# Nanobody variants against an ABM domain-containing protein from Helotiales

The surface covered by this nanobody combined helices, a connecting loop and a strand, with aliphatic and aromatic side chains lying among charged ones. It belonged to an ABM domain-containing protein from Helotiales, of which the sequence below may be a single domain.

Target sequence: MRLRRFALWWCIHLIAIIFPKEGKADRVAELLDEISTHIKATEPGTLKYEIKKEVNKKTGAVEIIMFESYKDRTAIAAHGSSEEFKAFGKKLKDEDLIAKPMELKFLKHVGGFSSRL

Starting nanobody (VHH) sequence: QVQLVESGGGLVQAGGSLRLSCAASGFTFFNLAIAWFRRAPGKEREFVAAITLFSDMTFYTDSVKGRFTISRDHAKNTVSLQMNSLRPEDTAVYYCATHDYFRNGPYWGQGTRVTVSA

The two are predicted to dock like this:
């Protein structure tokens, strides 16, 4: 079993769906990108932290979809309790950027491949 | 295990106020929000208000905006719903709820009855 496939089966994978207010998606994405730099430097248990924006919505507010992977539950707890993540949350509130609470989907790896690149 | 206990319901005249409290324990960071729902006799539960657990962002259904305020007391691990300018149509059983996406299903309290008389 290759190390990469082993991590896929035992890591915790999730999607977070974020609902910015209309016209606020770019600002939310900017804030996420800022924190992602810190996460990469300080949270080795956060294995994937990708920020993607919906591009095919014709009307209304654009959704942001986070693709995240964590080594284990301890890594998720460390991320969720970090001062940087709390500061990000405060900016979302103070700038009134969010239309409704985010949704999480926890995922199980069932097959396929992640990347050729 | 998540446990939610509501309190503060009662009988109040229209125009009056009540403060509901939800004592909450057993949360993990997988619980993203605590919400209040209400169920009037003969109706389905409807969303009233929510507060996020990571940043205290608040959300309200349109019919209660400007009248109801949801808040947290971090030291006591309680979530409160301050209900002002109450109307007879606010009469319902109010439930505190959360969803644990990792552990399946929403968790509900037993509910607290609010009756608003004309």
């Amino acid at each position: 079993m290759r190390l990469r496939r082993f991590a896929l089966w035992w890591c915790i994978h999730l999607i977070a769906i974020i609902f910015p207010k209309e016209g606020k998606a770019d600002r939310v994405a900017e804030l996420l990108d800022e924190i992602s730099t810190h996460i990469k430097a300080t949270e080795p248990g956060t294995l994937k932290y990708e920020i993607k924006k919906e591009v095919n919505k014709k009307t209304g507010a654009v959704e942001i979809i986070m693709f995240e992977s964590y080594k284990d539950r301890t890594a998720i707890a460390a991320h969720g309790s970090s001062e940087e993540f709390k500061a990000f949350g405060k900016k979302l509130k103070d700038e009134d950027l969010i239309a409704k609470p985010m949704e999480l989907k926890f995922l199980k790896h069932v097959g396929g491949f992640s990347s050729r690149l | 295990q998540v446990q939610l206990v509501e309190s503060g319901g009662g009988l109040v005249q229209a125009g009056g106020s009540l403060r509901l409290s939800c004592a909450a324990s057993g949360f993990t960071f997988f619980n993203l929000a605590i919400a209040w729902f209400r169920r009037a006799p003969g109706k389905e539960r409807e969303f009233v208000a929510a507060i996020t657990l990571f940043s205290d962002m608040t959300f309200y259904t349109d019919s209660v905006k400007g009248r109801f305020t949801i808040s947290r007391d971090h030291a006591k691990n309680t979530v409160s719903l301050q209900m002002n300018s109450l109307r007879p149509e606010d009469t319902a059983v109010y439930y505190c709820a959360t969803h644990d996406y990792f552990r399946n299903g929403p968790y509900w309290g037993q509910g607290t009855r609010v009756t608003v008389s004309a």

All structures and outcomes were computed rather than measured, each effect coming from a comparison of predicted interfaces. Residues are numbered sequentially along each chain, not by an antibody scheme. Each round edited the parent sequence, meaning the best design up to that point, and was judged against it.

## Round 1: Phe29→Leu

Leucine replaced Phe29 in the binder's CDR1. The phenylalanine had no assignable contacts, because the model could not place the starting nanobody reliably. The variant ranked better and became the parent sequence. Leu29 lay against target Ile76 and Ala77, suggesting that a smaller hydrophobic side chain fitted this helical patch more easily than a ring.

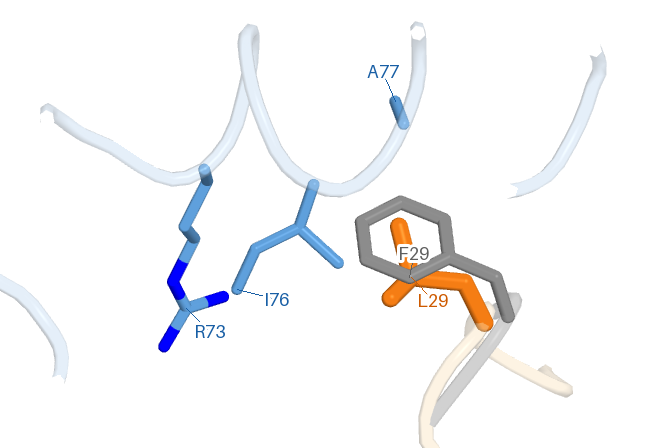
Phe29→Leu, with the old side chain in gray, the new one in orange, and target Arg73, Ile76 and Ala77 in blue. The close-ups each come from a single predicted structure, whose polar contacts are dashed; the text counts only contacts that most of the models share.

## Round 2: Thr52→Asp

Thr52 in CDR2, which rested on target Pro101, was changed to aspartate. Predicted binding was far weaker, and the parent sequence was kept. The variant had no dependable placement on the target. In this sequence background, a charge beside the nonpolar proline ring may have been hard to accommodate.

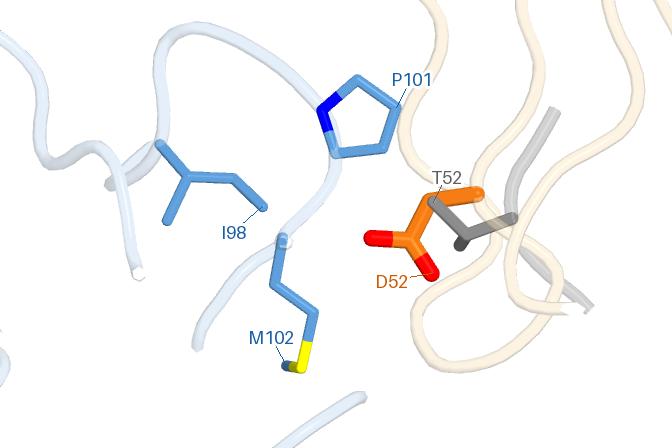
Thr52→Asp beside target Ile98, Pro101 and Met102.

## Round 3: Phe59→Glu

Glutamate was substituted for Phe59, a CDR2 residue whose ring spanned Ile98, Ala99, Lys100 and Pro101 of the target loop. The design ranked far worse and was dropped. No reliable complex emerged. Although Lys100 offered a possible charge partner, glutamate probably could not replace the broad nonpolar face that the ring had presented.

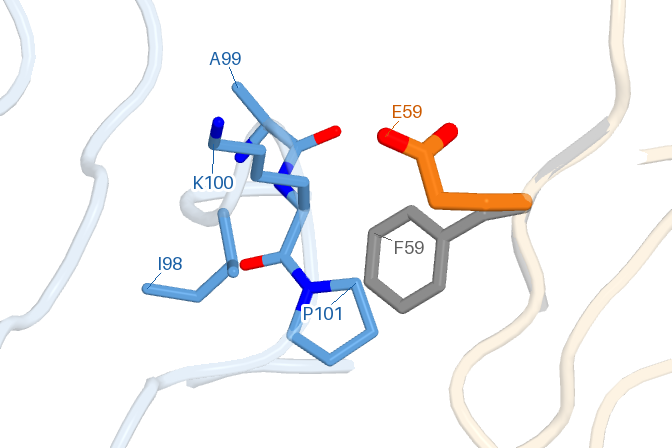
Phe59→Glu, laid onto the parent's pose, with target Ile98, Ala99, Lys100 and Pro101.

## Round 4: Leu32→Tyr

In CDR1, Leu32 touched target Met102 and Leu104 and was exchanged for tyrosine. By the model, this variant was far less likely to bind, so leucine stayed. Its position on the target became uncertain. A long, rigid ring with a polar tip may have been too much for a greasy site that had accommodated leucine.

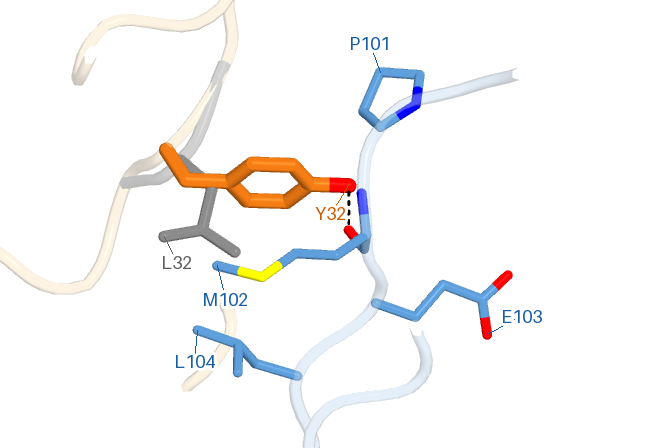
Leu32→Tyr near target Pro101, Met102, Glu103 and Leu104.

## Round 5: Leu32→Lys/Met57→Trp

This round changed both Leu32, the partner of target Met102 and Leu104, and CDR2's Met57, which lay against target Leu92, Lys93 and Ile98. The pair ranked far worse and was not carried forward. The model offered no trustworthy contacts. Lysine could have buried a charge and tryptophan could have crowded the helix, but their effects could not be separated.

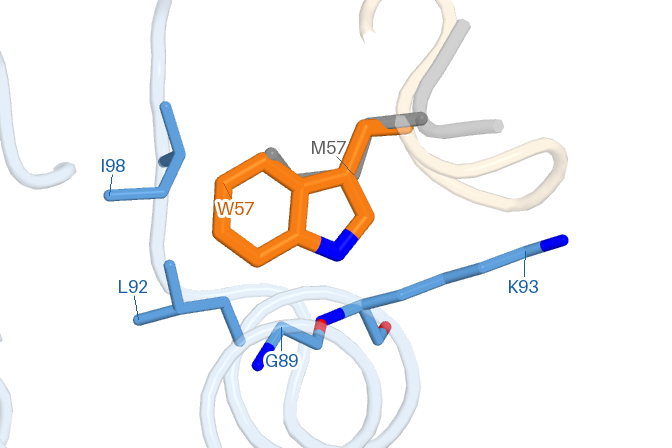
Met57→Trp, superimposed on the parent's pose, with target Gly89, Leu92, Lys93 and Ile98.

## Round 6: Phe59→Leu/Phe102→Arg

Two binder rings were replaced together: Phe59, which covered the target loop from Ile98 to Pro101, and CDR3's Phe102, which met target Arg73 and Phe106. The result was expected to be a much weaker binder and was set aside. It could not be placed with confidence. Leucine may have covered too little of the loop, or arginine may have been repelled by target Arg73; neither edit was tested alone.

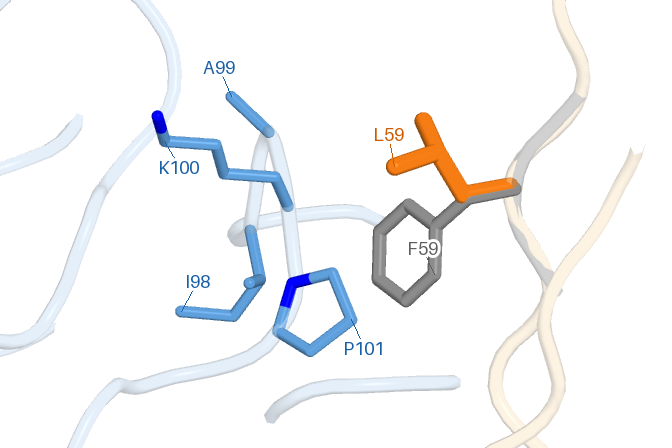
Phe59→Leu, laid onto the parent's pose, against target Ile98, Ala99, Lys100 and Pro101.

## Round 7: Pro106→Asp

Aspartate replaced Pro106, a CDR3 residue with no consistent contact with the target. The variant was predicted to bind far more tightly and became the parent sequence. Asp106 made no lasting target contact either, so the contacts did not explain the gain. One possibility was that removing proline's backbone constraint let CDR3 adopt a more suitable shape.

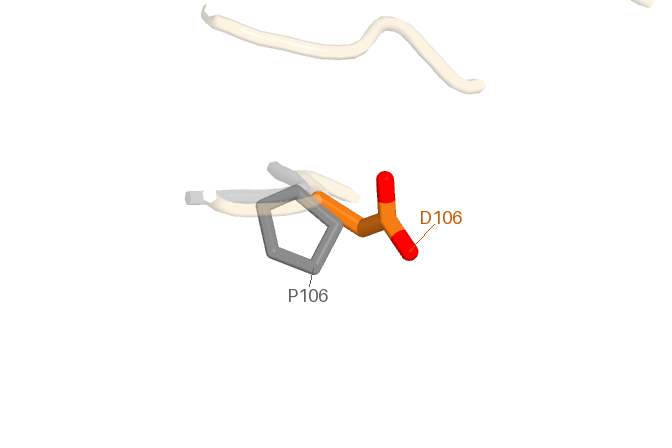
Pro106→Asp, with no target residue close enough to be drawn.

## Round 8: Thr52→Asp/His99→Lys

Thr52, still on target Pro101, was again changed to aspartate, this time along with lysine in place of CDR3's His99, which had no regular target partner. The combination ranked better, and both edits entered the parent sequence.

Asp52 stayed against Pro101, while Lys99 found no stable target contact. Elsewhere, binder Phe54 gained contacts with target Leu92 and Met102, and binder Met57 reached target Asp96. Binder Asp56 lost a backbone hydrogen bond to target Lys93. These shifts suggested that CDR2 had settled differently. The contrast with round 2 could have come from Lys99, from the previously adopted Asp106, or from both, so neither new edit could be credited alone.

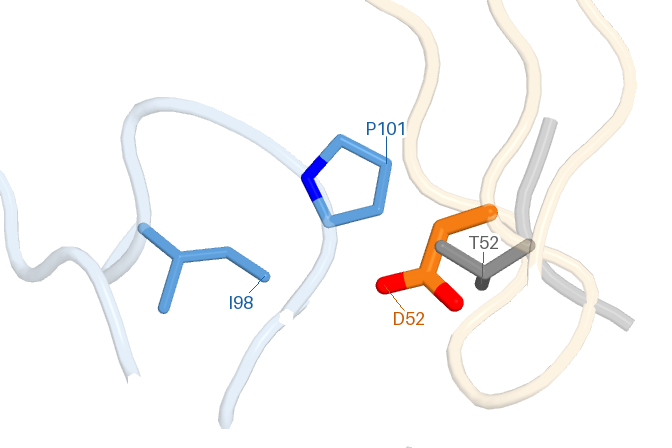
Thr52→Asp next to target Ile98 and Pro101.

## Round 9: Asp56→Arg

Asp56 in CDR2 only grazed target Lys93, and arginine reversed its charge. The design ranked far worse, leaving the parent sequence unchanged. No convincing bound arrangement remained. Repulsion from Lys93 was a plausible cause, since charges can interact without close packing.

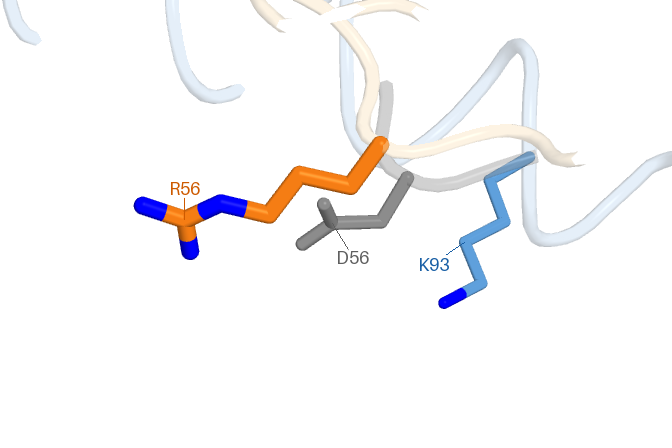
Asp56→Arg beside target Lys93.

## Round 10: Phe54→Val

Valine replaced CDR2's Phe54, which sat among target Phe85, Phe88, Gly89, Leu92 and Met102. The model predicted much weaker binding, and the edit was discarded. Val54 retained only the contact with Phe85. The short, branched side chain apparently could not reach across the hydrophobic patch that the ring had filled.

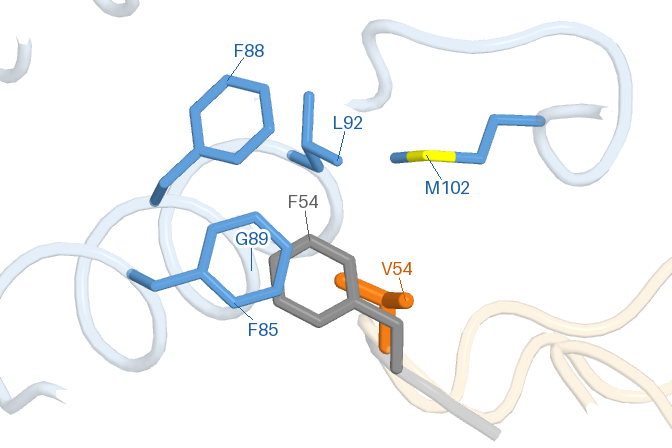
Phe54→Val among target Phe85, Phe88, Gly89, Leu92 and Met102.

## Round 11: Met57→Thr/Phe102→Leu

By this stage, binder Met57 touched target Leu92, Lys93, Asp96 and Ile98, and binder Phe102 touched target Phe106. Replacing them with threonine and leucine made binding far less likely, by the model, and neither edit was kept. The variant lacked a well-defined placement. Both substitutions reduced nonpolar surface, and either or both could have caused the decline.

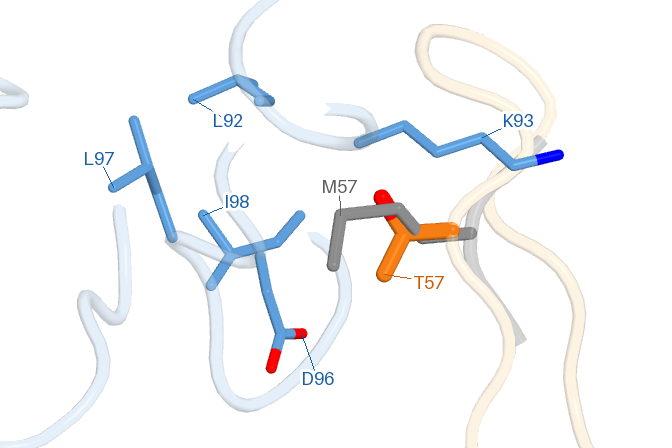
Met57→Thr with target Leu92, Lys93, Asp96, Leu97 and Ile98.

## Round 12: Met57→Tyr

Met57 alone was changed to tyrosine, where it bridged target Leu92 and Lys93 in the helix and Asp96 and Ile98 in the loop. This variant ranked far worse and was dropped. The model could no longer settle on a complex. A rigid ring probably could not follow the junction as methionine's flexible chain had.

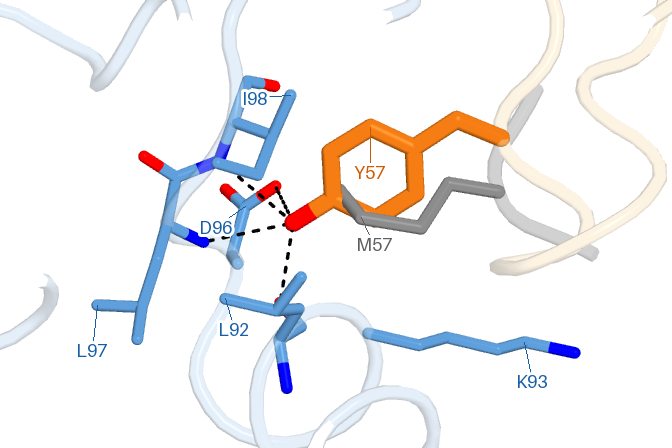
Met57→Tyr near target Leu92, Lys93, Asp96, Leu97 and Ile98.

## Round 13: Met57→Ser

Serine was tried in place of Met57, at the same junction of target helix and loop. It was expected to give a far weaker binder, so methionine remained. Ser57 touched only target Ile98, losing Leu92, Lys93 and Asp96. Taken with the tyrosine result, this suggested that the site needed both nonpolar reach and a slender, adaptable shape.

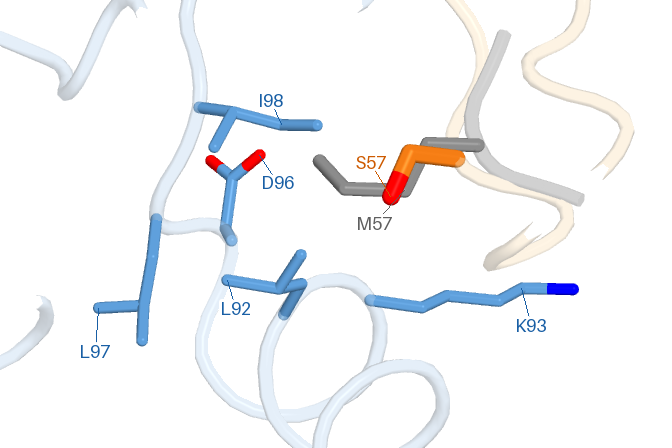
Met57→Ser alongside target Leu92, Lys93, Asp96, Leu97 and Ile98.

## Round 14: Tyr101→Phe

This edit removed the hydroxyl from CDR3's Tyr101, which lay on Glu103 and Leu104 of the target strand. The variant ranked worse and was not adopted. Phe101 kept both partners, so the contacts did not account for the difference. The hydroxyl may have suited the polar surroundings of Glu103, although no hydrogen bond was identified.

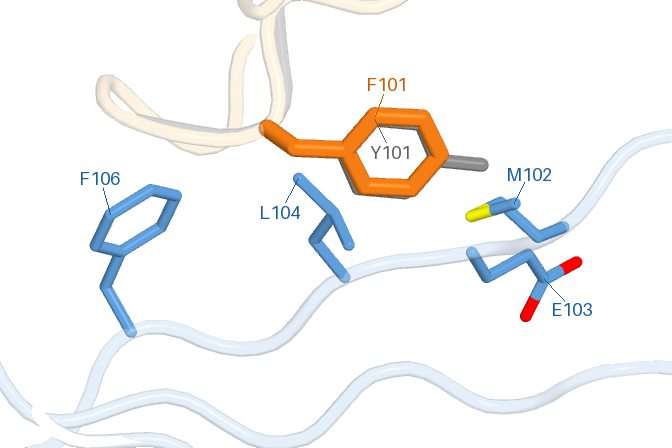
Tyr101→Phe with target Met102, Glu103, Leu104 and Phe106.

## Round 15: Asp52→Ile

Isoleucine replaced Asp52, the binder residue resting on target Pro101. Predicted binding fell sharply, and aspartate was retained. Ile52 still met Pro101, but other contacts disappeared: binder Leu32 with target Met102, binder Ala33 with target Pro101, and binder Met57 with target Asp96. The bulkier side chain may have kept its own contact while displacing its neighbors.

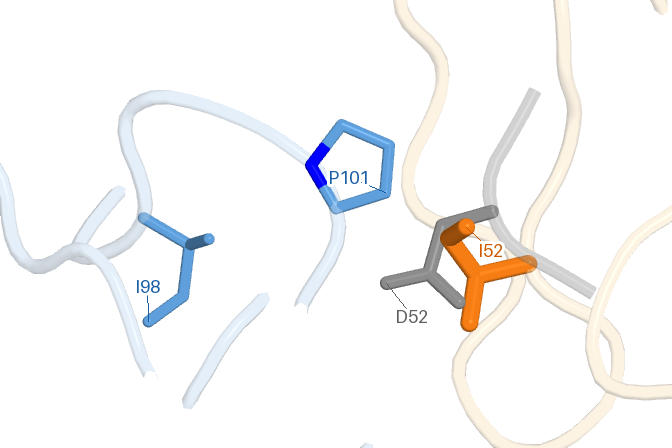
Asp52→Ile beside target Ile98 and Pro101.

## Round 16: Ser55→Thr

Ser55 in CDR2 sat against target Gly89, and threonine added a methyl group there. The design ranked better and took over as the parent sequence. Thr55 kept Gly89 and also reached target Leu92, while binder Phe54 lost its own contact with that leucine. Glycine's lack of a side chain probably left room on the helix for the extra methyl.

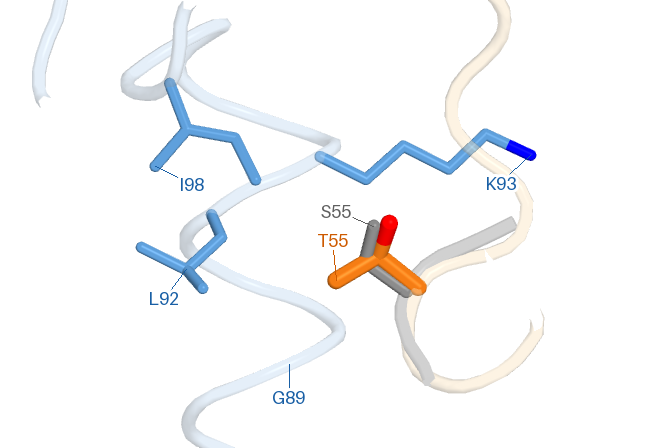
Ser55→Thr near target Gly89, Leu92, Lys93 and Ile98.

## Round 17: Asp52→Met

Asp52, still in contact with target Pro101, was exchanged for methionine. The model judged the variant far less likely to bind, and it was rejected. No reliable binding geometry was found. With both isoleucine and methionine faring poorly, the position seemed to have little room for a larger hydrophobic residue, though loss of the charge could also have mattered.

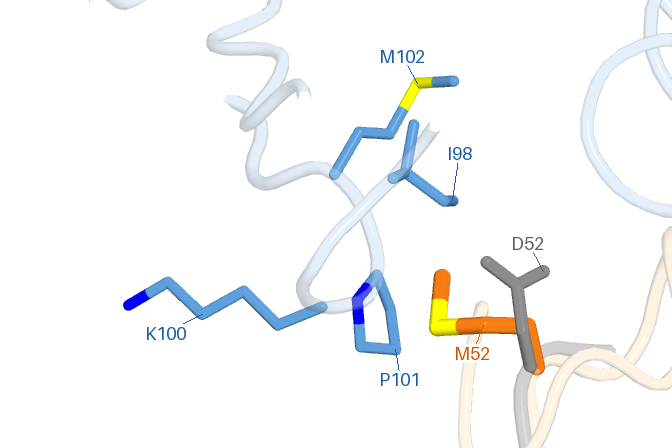
Asp52→Met, overlaid on the parent's pose, with target Ile98, Lys100, Pro101 and Met102.

## Round 18: Asp56→Glu

Glutamate lengthened the side chain at binder position 56, where aspartate made only glancing contact with target Lys93. The variant ranked about the same, and the parent sequence was kept. Glu56 likewise just brushed Lys93. Set beside the arginine result, this suggested that charge mattered more here than exact length.

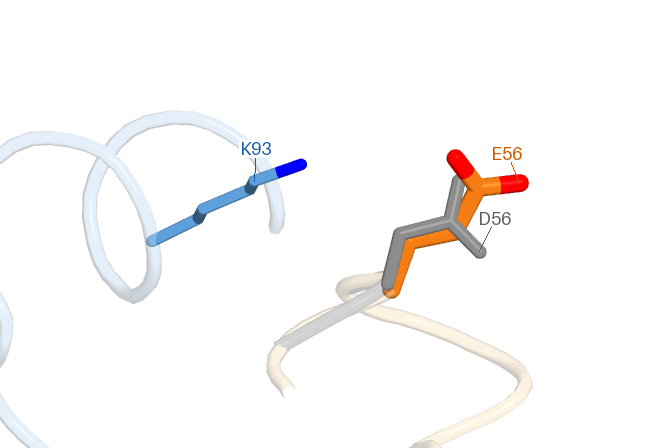
Asp56→Glu next to target Lys93.

## Phe29→Leu/Thr52→Asp/Ser55→Thr/His99→Lys/Pro106→Asp

The best design overall came from round 16 and carried these five edits. It ranked far better than the starting nanobody, and its interface was predicted with confidence.

Final sequence: QVQLVESGGGLVQAGGSLRLSCAASGFTLFNLAIAWFRRAPGKEREFVAAIDLFTDMTFYTDSVKGRFTISRDHAKNTVSLQMNSLRPEDTAVYYCATKDYFRNGDYWGQGTRVTVSA

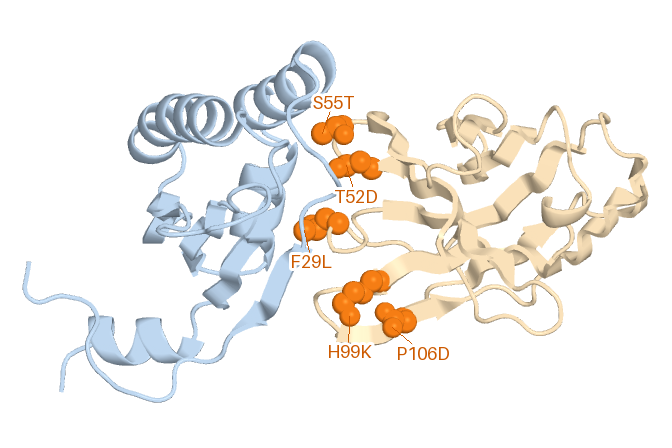
The whole final complex, with the target in pale blue, the binder in pale orange, and side chains that differ from the start as orange spheres.

## What the predictions favored

The predictions favored a largely hydrophobic interface built around CDR2. Binder Phe54 supplied a ring for target Phe85, Phe88, Gly89 and Met102, and binder Phe59 supplied another for the target loop from Ile98 to Pro101. Between them, binder position 57 did best with long, flexible methionine, and position 55 with threonine against target Gly89 and Leu92. Position 52 favored small, polar aspartate over larger hydrophobic residues in a binder carrying Lys99 and Asp106, while position 56 accepted either acidic residue.

In CDR1, leucine was preferred to the aromatic residues tried, both at position 29, facing target Ala77, and at position 32, facing target Met102 and Leu104. In CDR3, tyrosine was preferred to phenylalanine at position 101. Binder Phe30, Ala33 and Phe102 also made contacts, but their individual importance was not tested. Away from the contact surface, binder Asp106 was strongly favored over proline.

The predictions argued against shrinking binder Phe54 or Met57, putting tyrosine at 32 or 57, replacing Phe59 with an acid, or bringing a positive charge to position 56 near target Lys93. They also argued against using Asp52 without the two CDR3 edits, since it ranked far worse in their absence.